Changing a nanobody against a calcineurin-like phosphoesterase

The target is a calcineurin-like phosphoesterase domain-containing protein from Bacteroidota, possibly just one domain of it. Its site combines helical surface and neighboring loops, with several aromatic side chains.

Target sequence: MIAGKTKFLCLNTNALESDYSNPVPDFSFIEQERQKDITRFEQTVVVMHARPTSDQFNNNVASVFQYSIKQFPNLLYCTNGHDHIYQKEDIFKDGIIYYGTPNIGKRQFLIFTITKDHYTHELVSY

Starting nanobody sequence: DVQLVESGGGLVQPGGSLRLSCAASESNFRYKIMAWYRQGPGEQRELVAVIFPSGNAWYADSVKGRFTISRDNAKNMVYLLMSNLRPEDTAVYYCNRFLGRPWGQGTQVTVSS

Computed backbone of the complex, before any changes:
Amino acid sequence: MIAGKTKFLCLNTNALESDYSNPVPDFSFIEQERQKDITRFEQTVVVMHARPTSDQFNNNVASVFQYSIKQFPNLLYCTNGHDHIYQKEDIFKDGIIYYGTPNIGKRQFLIFTITKDHYTHELVSY
Amino acid sequence: DVQLVESGGGLVQPGGSLRLSCAASESNFRYKIMAWYRQGPGEQRELVAVIFPSGNAWYADSVKGRFTISRDNAKNMVYLLMSNLRPEDTAVYYCNRFLGRPWGQGTQVTVSS
Repeated sequence: MIAGKTKFLCLNTNALESDYSNPVPDFSFIEQERQKDITRFEQTVVVMHARPTSDQFNNNVASVFQYSIKQFPNLLYCTNGHDHIYQKEDIFKDGIIYYGTPNIGKRQFLIFTITKDHYTHELVSY
Repeated sequence: DVQLVESGGGLVQPGGSLRLSCAASESNFRYKIMAWYRQGPGEQRELVAVIFPSGNAWYADSVKGRFTISRDNAKNMVYLLMSNLRPEDTAVYYCNRFLGRPWGQGTQVTVSS
């Protein structure tokens, strides 16, 4: 999905859905999306279910996943659900921050404000 | 049916070099993510290198700076150039689609003085 000049790469990363015919993460899909619409976006945000190091992520391929998403133009940050808590971590110590989204039941949400080459985030309680 | 024929293995001294080749009878080869794996004596098969359709490559930490994966889409070939070989690189080397099956016969690389 492209909004403005930002591509939102939405990925299934739940390894419980993986098999030999339908691998998760789907690296062929990631590569197709990297080559698609290359003139329509200048920066990238990755949205996923389970994050690397989670027990439901296929951690045997975590470094290939990191490499794959870093091939996208100007990867700003990643977000994940699944864990239902607010988290902020530079998982691979490469400057890319993974933000875990809070559970709506905790009356919290994240707002990201994206500009060219930059972003800010805010955890909002209500 | 997919067929994978690995070749170019052999006996080499530590510090030496080898170039492995893989002929793949894979339909739409140029769109596939390809990889080299290896299996040492009594060990599980491990991922060594991955090459994307773009030519971009990922390497395991144990081989970074010493190995180079490449592809020739016109010939349906994948290559692994191995330099500065160490005894720990002794293994049967296999090529395949990344996370793919089935396996070929592999090619033996032996690094010993």

Numbering runs sequentially along each chain, without an antibody scheme. All structures and outcomes here are computed, and none is confirmed by experiment.

At the start, the binder's CDR1 and CDR3 meet target Phe27, with CDR3 also reaching Tyr20, Val61 and Val64. CDR2 lies against target Glu31, Ser63, Val64, Tyr67 and Gln71. Each variant is compared with the template, the best design so far, and its changes carry forward only if it becomes the new template.

Q: Is Leu99His in CDR3 predicted to improve binding, or is it a liability?

A: It's a predicted liability. Leucine rests against target Phe27, and histidine keeps that contact while adding Val61. The contacts alone don't explain the loss, though a rigid, polar ring may fit this spot poorly.

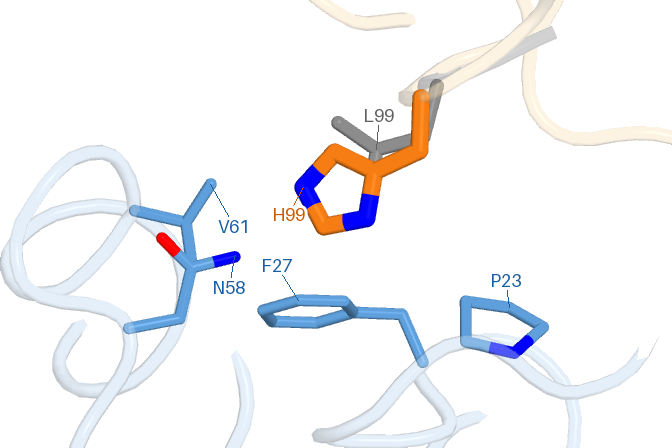
Leu99His near target Pro23, Phe27 and Val61, with the old side chain gray, the new one orange and target residues blue. In every panel, a dashed line is a polar contact in that particular model; a bond that most other predictions lack is treated as absent in the text.

Q: Would you expect Trp58Asn in CDR2, together with Arg101Met in CDR3, to loosen this binder's hold on the target?

A: Yes, the predicted hold loosens greatly. In the template, Trp58 covers target Ser63, Val64 and Tyr67, while Arg101 lies against target Tyr20 and hydrogen-bonds to it. The variant has no reliable placement. Asparagine lacks the broad ring and methionine lacks the hydrogen-bond donors, but their effects can't be separated here.

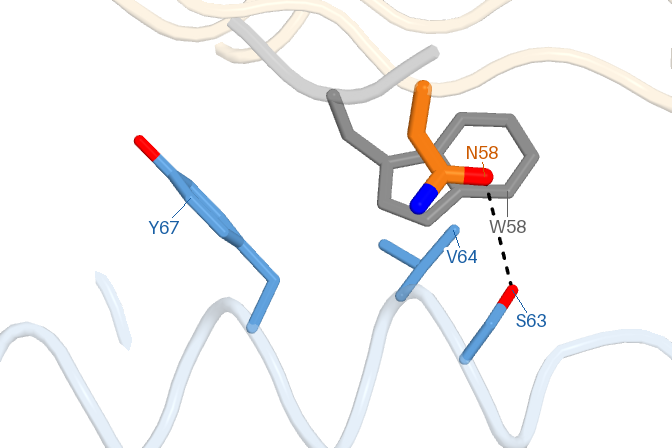
Trp58Asn beside target Ser63, Val64 and Tyr67.

Q: With Phe52Lys in CDR2, does the modelled binder become less sticky toward the target?

A: Yes, far less sticky in the model. Phenylalanine sits against target Glu31 and Tyr67, and with lysine the binding arrangement becomes uncertain. Lysine could in principle pair with the glutamate, but that apparently can't replace a flat, nonpolar ring.

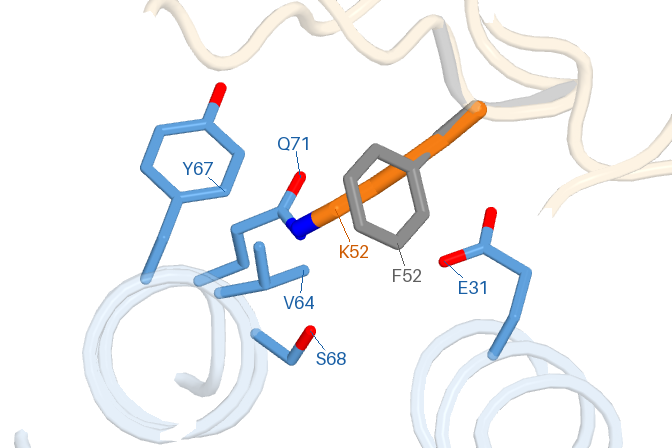
Phe52Lys, laid onto the template's pose, near target Glu31 and Tyr67.

Q: Does Trp58His on its own improve predicted binding, or is it a liability?

A: It's a large predicted liability. Tryptophan's contacts with target Ser63, Val64 and Tyr67 give way to no dependable pose. Histidine is aromatic too, but is probably too small and polar to cover this patch.

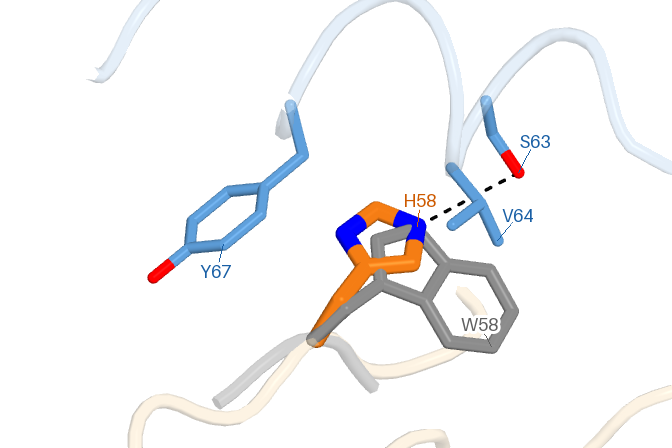
Trp58His beside target Ser63, Val64 and Tyr67.

Q: Would you expect Ile33Tyr in CDR1 to loosen the binder's hold?

A: Yes, the computed hold is much looser. Isoleucine nestles against target Phe27, whereas the tyrosine variant can't be placed with confidence. Two aromatic rings can pair well, but there may be no room here for the longer side chain.

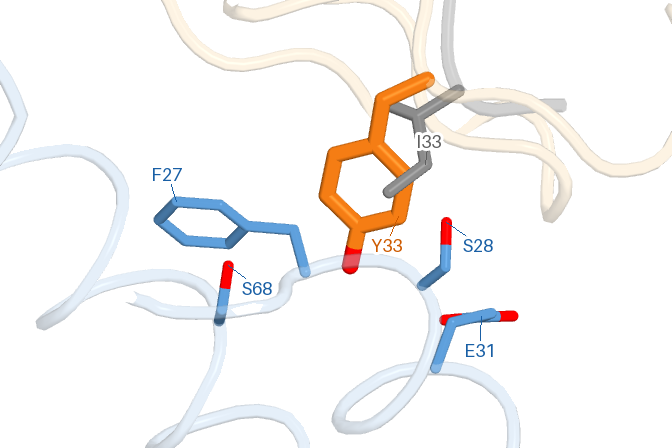
Ile33Tyr near target Phe27, Ser28 and Glu31.

Q: With Phe52Met, is the binder predicted to become less sticky?

A: Yes, the prediction is less sticky. Methionine touches target Glu31 and Tyr67 just as phenylalanine does. Its nonpolar chain seems enough to preserve the arrangement, but probably fills the space less snugly than a rigid ring.

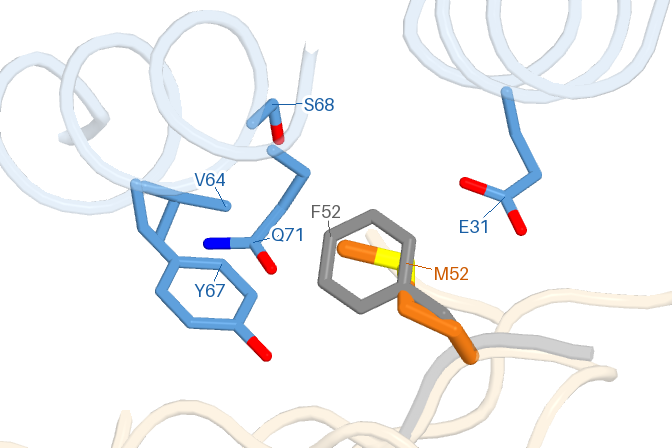
Phe52Met near target Glu31 and Tyr67.

Q: Does Asn56Gln in CDR2 help modelled binding, or is it a liability?

A: It's a liability in the model. Asparagine contacts target Tyr67 and Gln71, with a hydrogen bond to the latter. Glutamine only grazes them, and binder Phe52 also loses contact with target Glu31. The extra methylene likely carries the amide out of position.

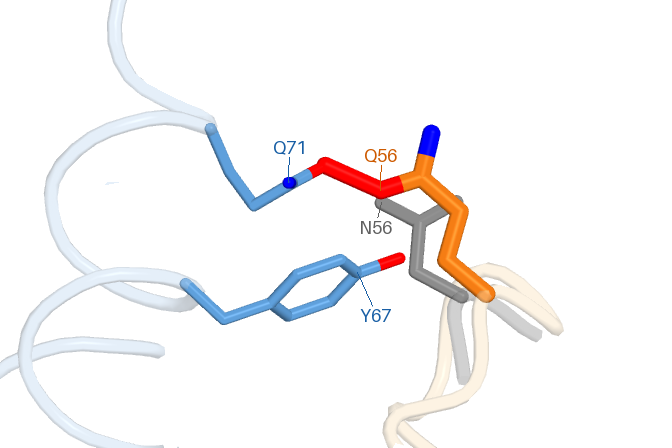
Asn56Gln beside target Tyr67 and Gln71.

Q: Would you expect Ser54Arg in CDR2 to loosen the binder's hold?

A: No, it tightens the predicted hold. Serine hardly reaches target Glu31, Arg34 and Gln71. Arginine extends to target Gln35, lying against it and forming a hydrogen bond, so its length appears to bring more surface into use. This variant becomes the template.

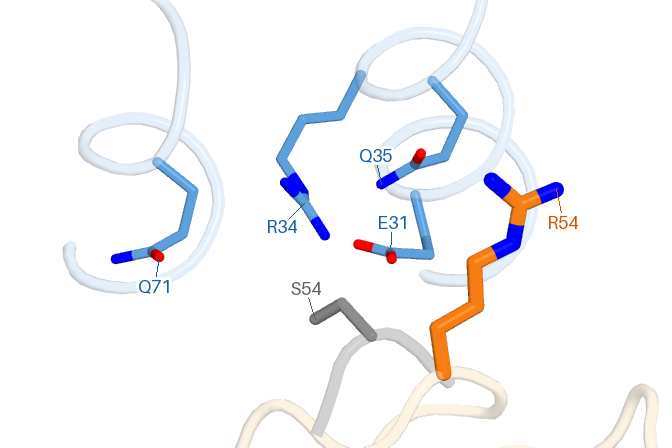
Ser54Arg near target Glu31, Arg34, Gln35 and Gln71.

Q: With Trp58Phe, does the modelled binder become less sticky?

A: No, it is predicted to be about equally sticky. Phenylalanine covers the same target residues as tryptophan: Ser63, Val64 and Tyr67. This suggests that a nonpolar aromatic face is sufficient and the indole nitrogen is dispensable. With no clear gain, the template keeps Trp58.

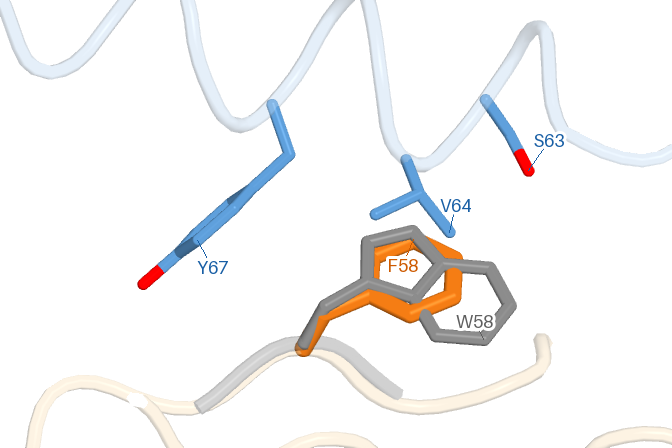
Trp58Phe beside target Ser63, Val64 and Tyr67.

Q: Is Phe98Trp in CDR3 predicted to improve binding, or is it a liability?

A: It's a severe predicted liability. Both rings contact target Phe27, Val61 and Val64. With tryptophan, however, binder Leu99 leaves target Phe27 and binder Arg101 loses its hydrogen bond to target Tyr20. The bulkier ring probably pushes the rest of the loop out of place.

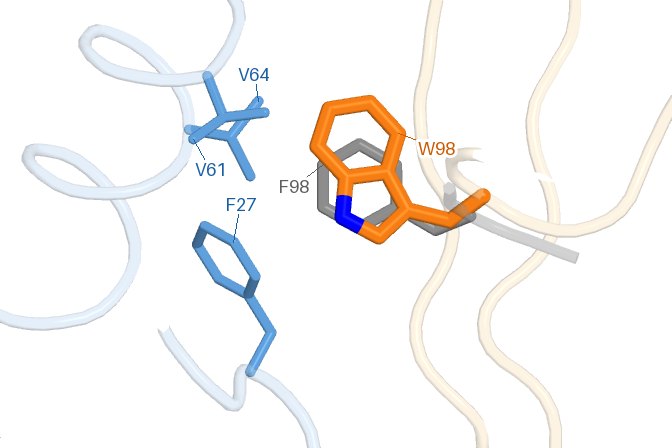
Phe98Trp among target Phe27, Val61 and Val64.

Q: Would you expect Trp58Leu to loosen the binder's hold?

A: Yes, the modelled hold loosens sharply. Tryptophan spans target Ser63, Val64 and Tyr67, but leucine yields no trustworthy arrangement. Taken with histidine and phenylalanine, this suggests the position needs a side chain that is both hydrophobic and broadly flat.

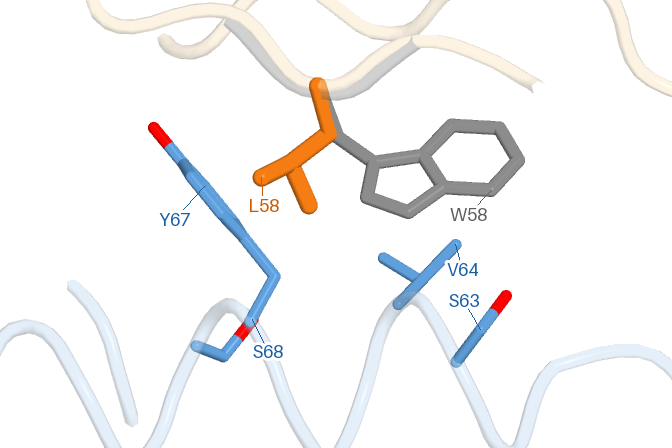
Trp58Leu, laid onto the template's pose, near target Ser63, Val64 and Tyr67.

Q: With Ala57Leu in CDR2, is the binder predicted to become less sticky?

A: Yes, it is computed to be less sticky. Either residue hydrogen-bonds to target Tyr67 through its backbone, and in the variant binder Asn56 gains contact with that tyrosine. The larger side chain finds no partner of its own, but the contacts don't account for the decline.

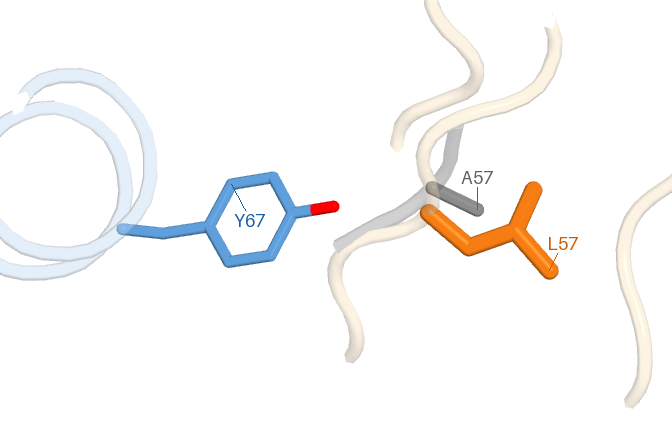
Ala57Leu beside target Tyr67.

Q: Does Phe52Arg improve computed binding, or is it a liability?

A: It's a large predicted liability. The ring against target Glu31 and Tyr67 is gone, and the binder's placement becomes unreliable. As with lysine, a long, positive side chain seems ill suited to this space despite the nearby acid.

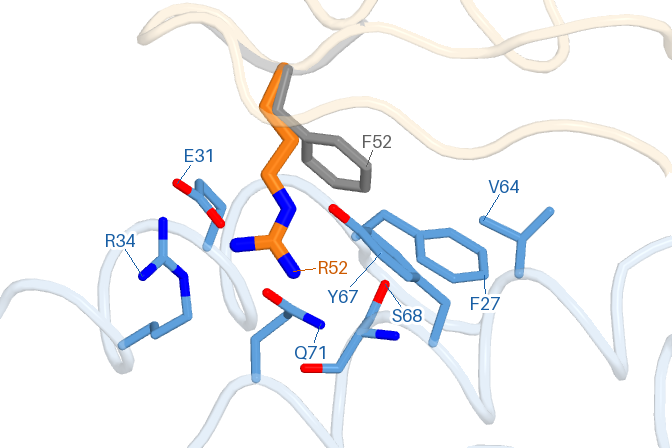
Phe52Arg, laid onto the template's pose, near target Glu31, Arg34 and Tyr67.

Q: Would you expect Phe52Asp to loosen the binder's hold?

A: Yes, the predicted hold loosens. The binder adopts a different pose, in which aspartate hydrogen-bonds to target Ser63 instead of touching Glu31 and Tyr67. Lost ring packing and repulsion from Glu31 could both disfavor the original arrangement.

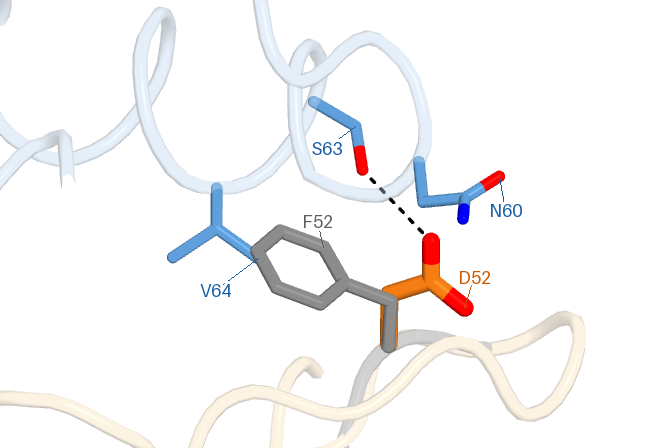
Phe52Asp, with the old binder laid onto the new pose, near target Asn60, Ser63 and Val64.

Q: With Arg54Tyr and Leu99Gln together, does the modelled binder become less sticky?

A: No, it is predicted to become stickier. Tyrosine gives up arginine's hydrogen bond to target Gln35 but still lies against that residue. Glutamine keeps leucine's contact with target Phe27 and adds Pro23. A broad ring at one position and a flexible, longer reach at the other might each help, but neither can be credited alone. Both changes enter the template.

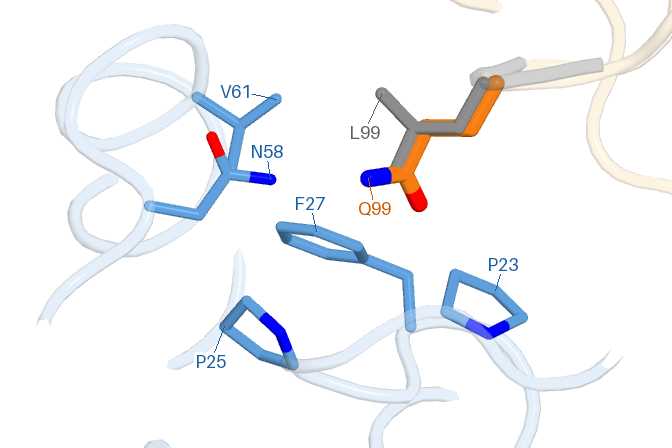
Leu99Gln near target Pro23, Pro25 and Phe27.

Q: Is Pro53Thr in CDR2 predicted to improve binding, or is it a liability?

A: It improves predicted binding. Proline simply rests against target Glu31. Threonine keeps that contact and hydrogen-bonds to the glutamate through both side chain and backbone. Binder Tyr54 adds a backbone hydrogen bond to Glu31, and binder Asn56 gains a hydrogen bond to target Tyr67. The benefit likely comes from a hydroxyl and a backbone NH, both of which proline lacks. This variant becomes the template.

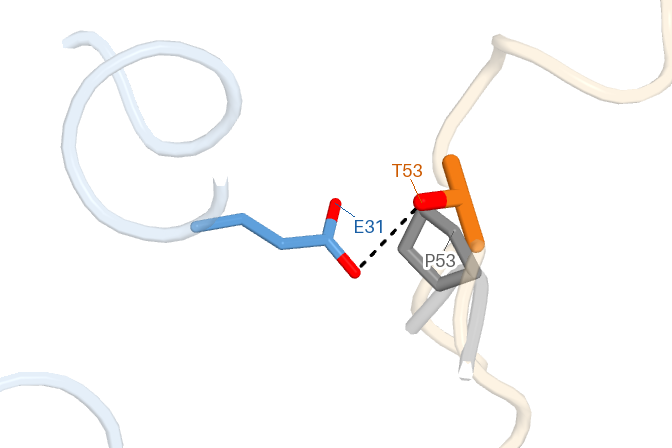
Pro53Thr beside target Glu31.

Q: Would you expect Ile33Tyr, made on this updated template, to loosen the binder's hold?

A: Yes, the predicted hold again loosens greatly. Isoleucine still meets target Phe27, and tyrosine again leaves the pose in doubt. The same result on two templates points to a local problem, plausibly crowding.

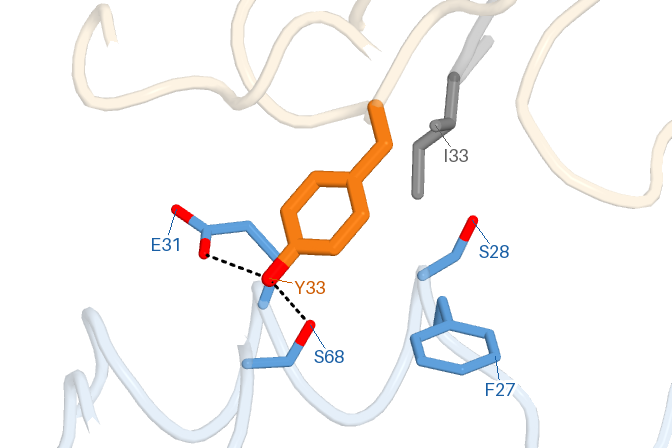
Ile33Tyr in the updated template, near target Phe27, Ser28 and Glu31.

The best design carries Pro53Thr, Ser54Tyr (by way of arginine) and Leu99Gln. It is predicted to bind far better than the starting nanobody, and its interface is modelled with confidence.

Final nanobody sequence: DVQLVESGGGLVQPGGSLRLSCAASESNFRYKIMAWYRQGPGEQRELVAVIFTYGNAWYADSVKGRFTISRDNAKNMVYLLMSNLRPEDTAVYYCNRFQGRPWGQGTQVTVSS

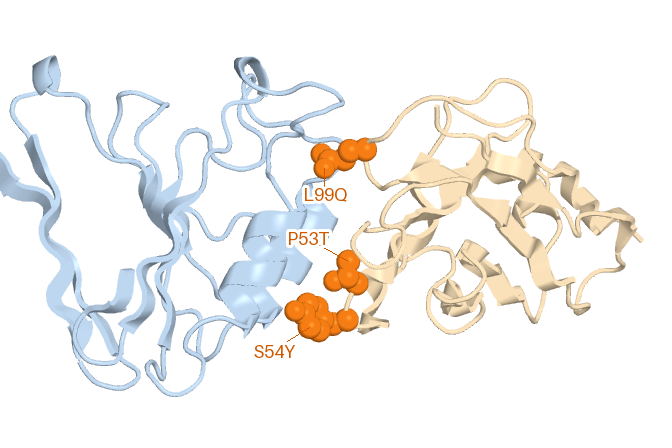
The final complex, with the target pale blue, the binder pale orange and side chains that differ from the start as orange spheres.

The predictions favor a binder with closely fitted nonpolar side chains. Binder position 52 prefers phenylalanine against target Glu31 and Tyr67, and position 58 takes tryptophan or phenylalanine over target Ser63, Val64 and Tyr67. Around target Phe27, the binder's Ile33 and Phe98 do much better than the larger rings tried.

Alongside that packing, the predictions favor well-placed hydrogen bonds: binder Thr53 and the backbone at 54 to target Glu31, and binder Asn56 and the Ala57 backbone to target Tyr67. A long side chain at 54 reaches target Gln35. Binder Gln99, against target Pro23 and Phe27, is supported only in combination with Tyr54, and binder Arg101 keeps its bond to target Tyr20 but is never changed alone.

The predictions argue against charged residues or methionine at binder position 52, histidine or leucine at 58, histidine at 99, and added bulk at 33, 56, 57 or 98.